Designing a minibinder against polyhydroxyalkanoic acid synthase

The target was polyhydroxyalkanoic acid synthase from Microvenator marinus, or possibly one domain of it. The site was a broad surface of helices, strands and loops, rich in aliphatic and aromatic side chains with charged residues scattered among them. All the structures and outcomes here were computed, and none was checked by experiment.

Target sequence: MMPETIEIRYANGLLRAKLRPSKRTTFKEGVLNMKHVIKHDLNIDLARKAMKKAFEMYVAKFEKYNPTANWTSENQVKIGFEAKGVKIQGDVDLRPNEIEVDMSVPFLLKPFQGKAIDVVDKEIKEWIGKAKNGELDDVEA

The starting binder, 66 residues forming two helices: QEEDEDDEDESSEERRARRLERIIFRVIMRLTMSLIRVIEAAEDGKSEEELEEAALEFIEAYFEAQ

Here is the predicted structure of the unmutated complex.
């Protein structure tokens, strides 16, 4: 029972030390793609407006890091930033029932090679519990 | 300054749209902030403790959707 799906590229790079090195990578850990899916059931025009406002806030908030958010089509945005000469890019796709965020992360950064994996075990368990309980809902203050 | 109490008729869909906006922003902000912290800690040679904290926040953001 070995997890060998496409998440192997993604989670395997972060969890290799935890999962045992028996099936750690089908591909080396040069770049990790972080994929997040945000589900929605809004009218797509409303969802697009929400995306636009969120990216405007992103670009304004992270000014120091040369942030970008460039619409490459009506429903696709390429986002990016730069820190210490390291450029990070991501793609955000709007679909009728979901928004997919996919960022390319240089996996060779020192913290990802060992200590982060040990901590990930605890945080994964706590984090999955929060997401399943719907604790991602905003508490309206 | 906003007086949203005068908007008692805001539709459920409008509220969901504002929530979606905040969720998208939170996801992207956490990914970006955590990555920045890791990159800066690694490039600036910060302490191992700071590196571990940055890695933890990055991993939290990484698995937040699942």
């Amino acid at each position: 029972m070995m997890p060998e799906t496409i998440e192997i590229r993604y989670a395997n790079g972060l969890l290799r030390a935890k999962l045992r090195p028996s099936k750690r990578t089908t591909f080396k850990e040069g770049v990790l793609n972080m994929k997040h899916v945000i589900k929605h059931d809004l009218n797509i025009d409303l969802a697009r407006k929400a995306m636009k406002k969120a990216f405007e806030m992103y670009v304004a908030k992270f000014e120091k890091y040369n942030p970008t958010a460039n619409w490459t089509s009506e429903n696709q945005v390429k986002i990016g930033f730069e820190a210490k000469g390291v450029k990070i890019q991501g793609d955000v796709d709007l679909r009728p029932n979901e928004i997919e965020v996919d960022m390319s992360v240089p996996f060779l950064l020192k913290p990802f090679q060992g200590k982060a994996i040990d901590v990930v075990d605890k945080e994964i368990k706590e984090w999955i519990g929060k997401a399943k309980n719907g604790e991602l809902d905003d508490v309206e203050a | 300054q906003e007086e949203d109490e005068d908007d008692e008729d805001e539709s459920s869909e409008e509220r969901r749209a504002r929530r979606l906006e905040r969720i998208i922003f939170r996801v992207i902000m956490r990914l970006t902030m955590s990555l920045i912290r890791v990159i800066e800690a690694a490039e600036d040679g910060k302490s191992e403790e700071e590196l571990e904290e940055a890695a933890l926040e990055f991993i939290e953001a990484y698995f937040e959707a699942q």

Each step mutated the current lead, meaning the best design so far, and was compared with it. Below, "position" always refers to the binder, and residue names such as Y58 belong to the target unless marked as the binder's.

Step 1 combined E to I at position 21, I to F at position 36 and L to W at position 51. Honestly, the prediction looked like a big step backward. Position 21 kept its neighbours, but the phenylalanine at 36 lost the target's F62 and F81, and the tryptophan traded P111 for L109, F112 and A116. The larger rings may have fitted poorly, though neither was tested alone. The starting design remained the lead.

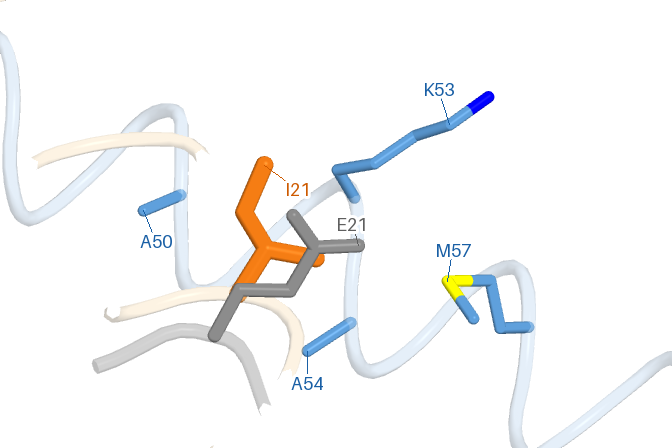
E to I at position 21, with the old side chain gray, the new one orange, and target residues A50, K53, A54 and M57 blue. Here and below, any dashes link polar atoms that lie close in one sampled model; only those that persist from model to model count as bonds in the text.

As for step 2, M to S at position 29, the binder ended up with better predicted binding. Both side chains rested on the target's F62 from the first helix, so the local contact did not explain the gain. On the second helix, the binder's E52 picked up V119 and its F63 picked up W127. This became the current lead.

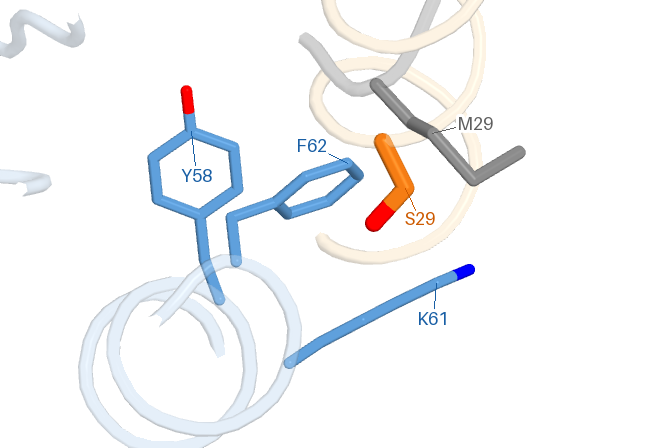
M to S at position 29, beside target Y58, K61 and F62.

For the step 3 variant, L to F at position 20, I to F at position 28 and E to V at position 43, the modelled interface bound about the same. The ring at 28 reached further, adding the target's I79 and V92, while the ring at 20 gained M51 but lost A50 and I99. Position 43 stayed on K84. Gains and losses may have cancelled, and the lead was unchanged.

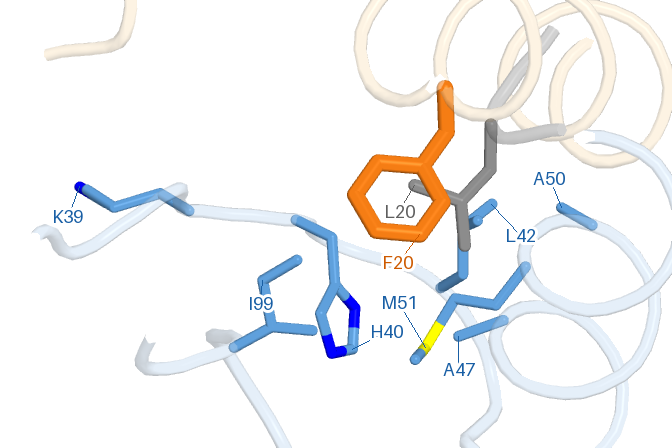
L to F at position 20, among target H40, L42, A47, A50, M51 and I99.

Step 4 was V to I at position 27, I to F at position 28 and S back to M at position 29: probably a neutral change, going by the prediction. Phenylalanine again reached the target's I79 and V92, position 27 lost H36, and methionine still touched F62. Undoing the helpful serine could have masked a benefit from the ring. Nothing was carried forward.

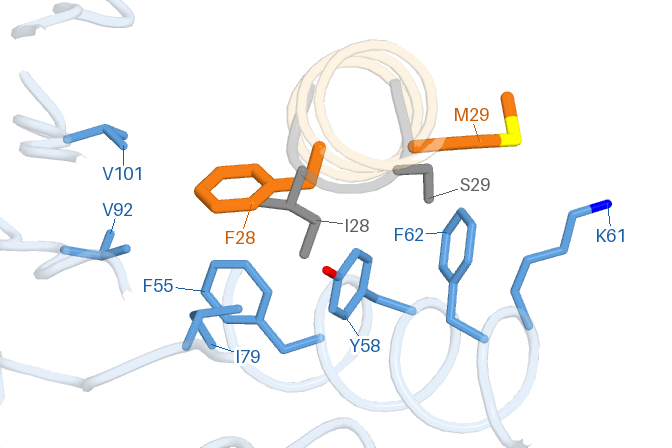
I to F at position 28 and S to M at position 29, with target F55, Y58, F62, I79, V92 and V101.

With R to A at position 16, E to V at position 43 and Y to V at position 62 in place for step 5, the target was predicted to be engaged better than by the current lead. Alanine gave up a salt bridge to the target's D41. Valine at 43 added P111 alongside K84, a reasonable setting for a small nonpolar group. Valine at 62 kept M34, let go of K35 and hydrogen-bonded to H36 through its backbone. The credit could not be divided, and all three joined the lead.

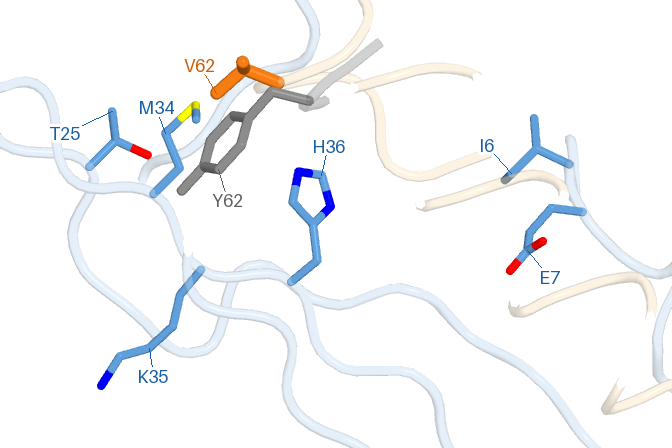
Y to V at position 62, near target M34, K35 and H36.

Step 6 was I to V at position 39, and honestly, the mutant looked like a setback for predicted binding. Isoleucine had lain against the target's A83, K84, V86, I88 and F112, whereas valine reached only A83 and V86. The two differ by a single carbon, which suggested that this pocket needed the extra reach. Isoleucine stayed.

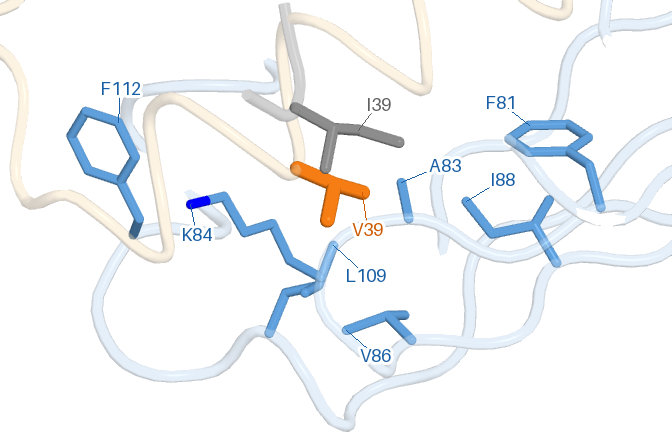
I to V at position 39, with target A83, K84, V86, I88 and F112.

As for step 7, E to Q at position 21, A to I at position 42 and A to L at position 55, the binder was expected to bind about as well as before. Positions 21 and 42 kept their partners, and leucine settled against the target's A116 and V120. Meanwhile positions 35, 39 and 43 lost I88, F112 and P111 respectively, so the added bulk seemed only to redistribute the packing. The lead stood.

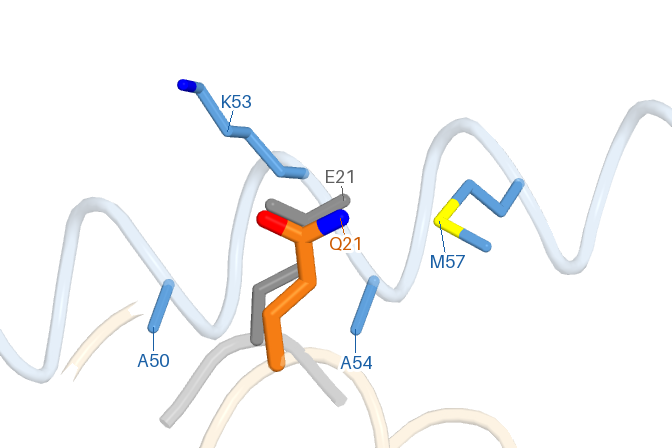
E to Q at position 21, facing target A50, K53, A54 and M57.

For the step 8 variant, L to K at position 20, I to S at position 28 and L to A at position 35, computed binding was far worse. Lysine found the backbone of the target's K39 but left A47, A50 and I99. Serine lost F55, and alanine lost F81 and I88. One hydrogen bond was presumably poor compensation for stripping so much nonpolar surface from the first helix, and the variant was dropped.

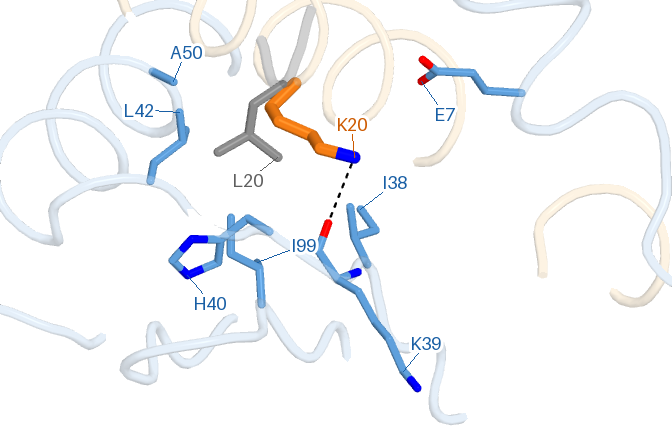
L to K at position 20, near target K39, H40, L42, A50 and I99.

Step 9 put in R to Q at position 19, L to Q at position 35 and D to Q at position 44: probably a worse binder, as modelled. Position 19 had no lasting contact either way. Glutamine at 35 exchanged the target's I88 and V105 for a hydrogen bond to the S104 backbone, position 44 lost its salt bridge to K84, and the binder shifted. Either a polar group in a greasy patch or the missing charge pair could have been responsible. None was kept.

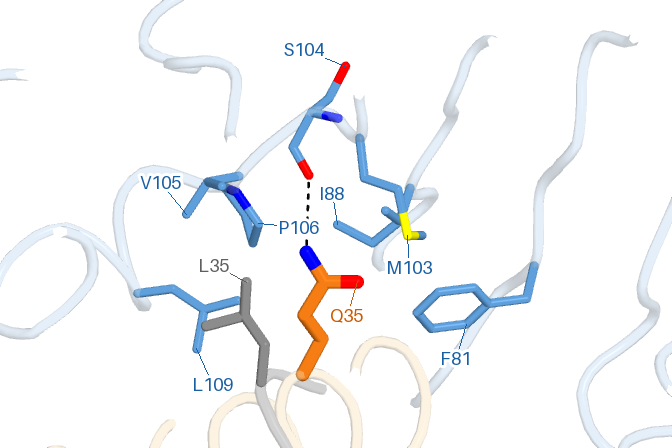
L to Q at position 35, the old binder laid onto the new pose, with target F81, I88, S104 and V105.

With R to M at position 19, F to V at position 25 and E to D at position 40, step 10 was predicted to engage the target less well than the current lead. Valine lost the target's Y58 and K61, and aspartate swapped a hydrogen bond to Y65 for a salt bridge to K84. The binder moved, with methionine meeting W127, A131 and L136. Those new contacts apparently did not repay the losses, so the lead held.

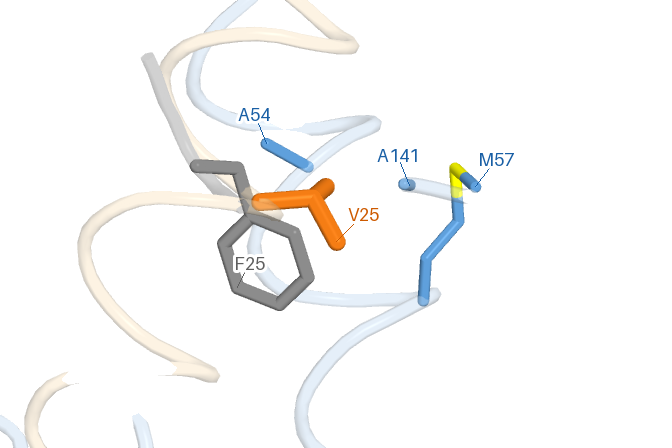
F to V at position 25, the old binder overlaid on the new pose, with target A54, M57 and A141.

Step 11 brought A to T at position 16, T to S at position 32 and I to L at position 39. Frankly, the model made this look like a step backward. Threonine at 16 leaned on the target's L42, and serine preserved the contacts at 32, including the hydrogen bond to Y58. Leucine lost K84 and I88, as valine had, hinting that shape mattered at 39 as well as size, although it was not isolated here. The set was discarded.

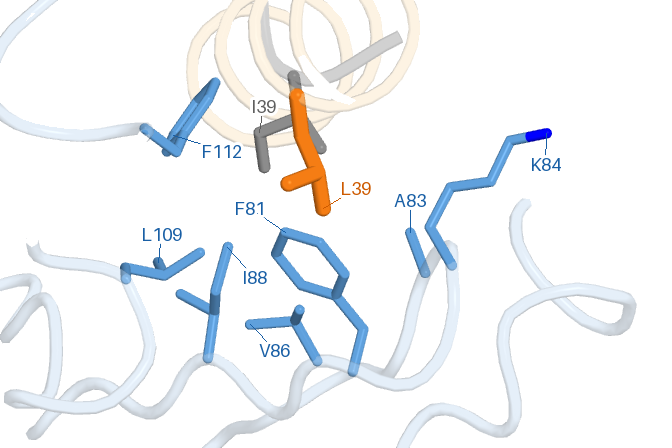
I to L at position 39, among target A83, K84, V86, I88 and F112.

As for step 12, L to W at position 20, D to Y at position 44 and E to V at position 52, predicted binding ended up worse. Tryptophan lay toward the target's I38 and K39 and away from A47, A50 and I99, perhaps too large for the leucine's spot, and the pose changed. Tyrosine forfeited the K84 salt bridge. Valine removed a negative charge near E123 and touched V119, but the combination was not adopted.

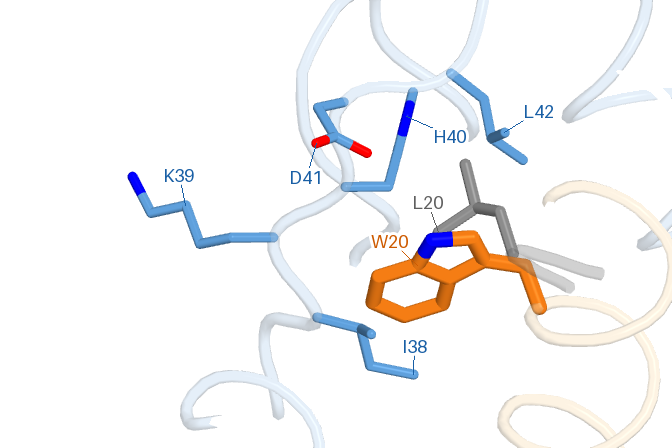
L to W at position 20, the old binder laid onto the new pose, with target I38, K39, H40 and L42.

For the step 13 variant, L to F at position 56, the interface was computed to bind no differently. Leucine had only grazed the target's E123, while phenylalanine met W127. An aromatic contact here evidently offered little by itself, and the lead kept leucine.

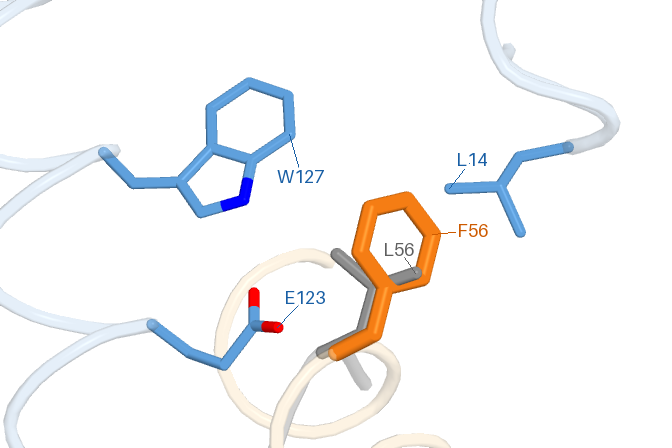
L to F at position 56, near target L14, E123 and W127.

Step 14 was E to Q at position 21, I to M at position 23 and M to E at position 33: likely a weaker binder, by prediction. Glutamine kept the same neighbours, methionine lost the target's L15, and glutamate formed a salt bridge with K61 while staying on F62. The binder also repositioned, and positions 39 and 43 came off F112 and P111, which may have outweighed the new charge pair. The lead did not change.

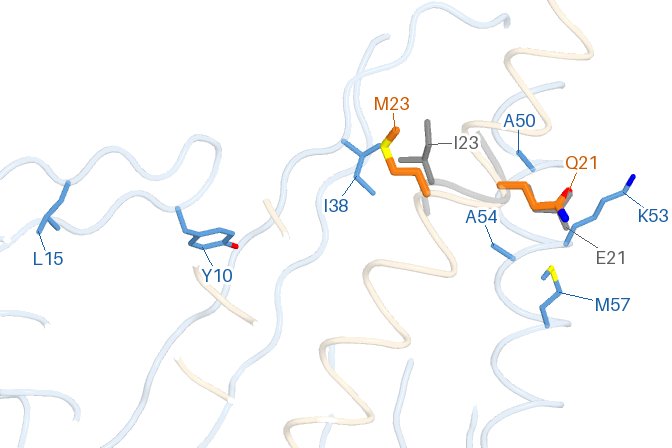
E to Q at position 21 and I to M at position 23, with target L15, I38, A50, K53, A54 and M57.

With I to F at position 28, L to E at position 56 and Q to N at position 66 in place for step 15, modelled binding was better than with the current lead. The ring kept the target's F55 and Y58 and extended to I79, V92 and V101, bridging helix and strands. Glutamate lay against E123 despite their like charges, and the terminal asparagine only brushed H36. The ring was the most plausible contributor, but it was never tested alone and its earlier combinations had been neutral. All three were carried forward.

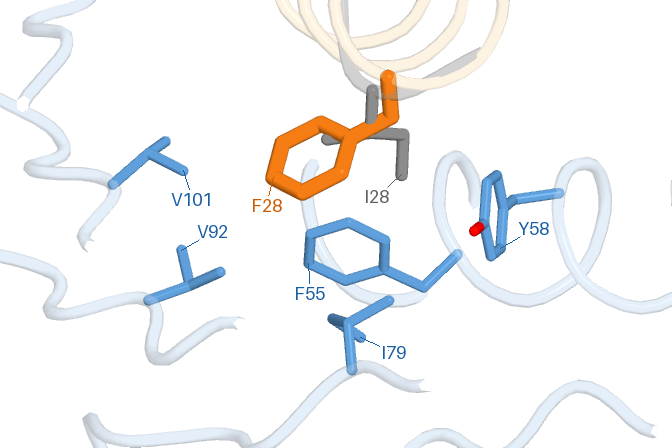
I to F at position 28, with target F55, Y58, I79, V92 and V101.

Step 16 was F to M at position 63, and honestly, the prediction looked like a wash. Methionine held on to the target's W127 but lost I8 and T25, suggesting that those contacts mattered little. Phenylalanine stayed.

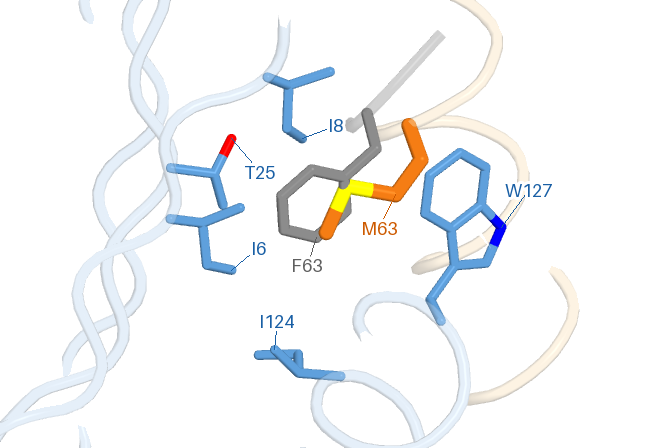
F to M at position 63, near target I8, T25, I124 and W127.

The best design overall came from step 15. It had a confidently modelled interface and was predicted to be far better than the start, carrying the binder substitutions A16, F28, S29, V43, E56, V62 and N66.

Final sequence: QEEDEDDEDESSEERAARRLERIIFRVFSRLTMSLIRVIEAAVDGKSEEELEEAAEEFIEAVFEAN

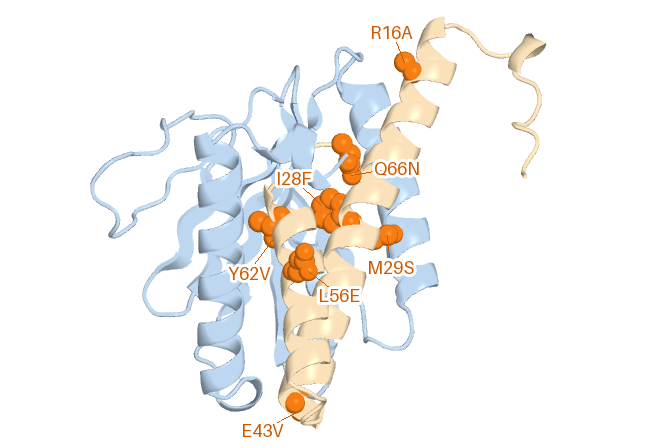
The whole final complex, with the target pale blue, the binder pale orange and side chains that differ from the start as orange spheres.

What the predictions favored was a long, closely fitted nonpolar face on the binder's first helix. That meant leucine at 20 against the target's A47, A50 and I99, isoleucine at 24 and phenylalanines at 25 and 28 around F55 and Y58, and leucine at 35 and isoleucine at 36 on F81. Single mutations supported isoleucine over valine at 39 and serine over methionine at 29; the other preferences were inferred from combinations or contacts. The favored design also kept threonine at 32 hydrogen-bonded to Y58 and aspartate at 44 paired with K84, with compact valines at 43 and 62. Positions 56 and 63 on the second helix were more forgiving. The things to avoid, by these predictions, were polar or shortened side chains at the main nonpolar anchors, tryptophan at 20 or phenylalanine at 36, and giving up established packing for a new hydrogen bond or salt bridge.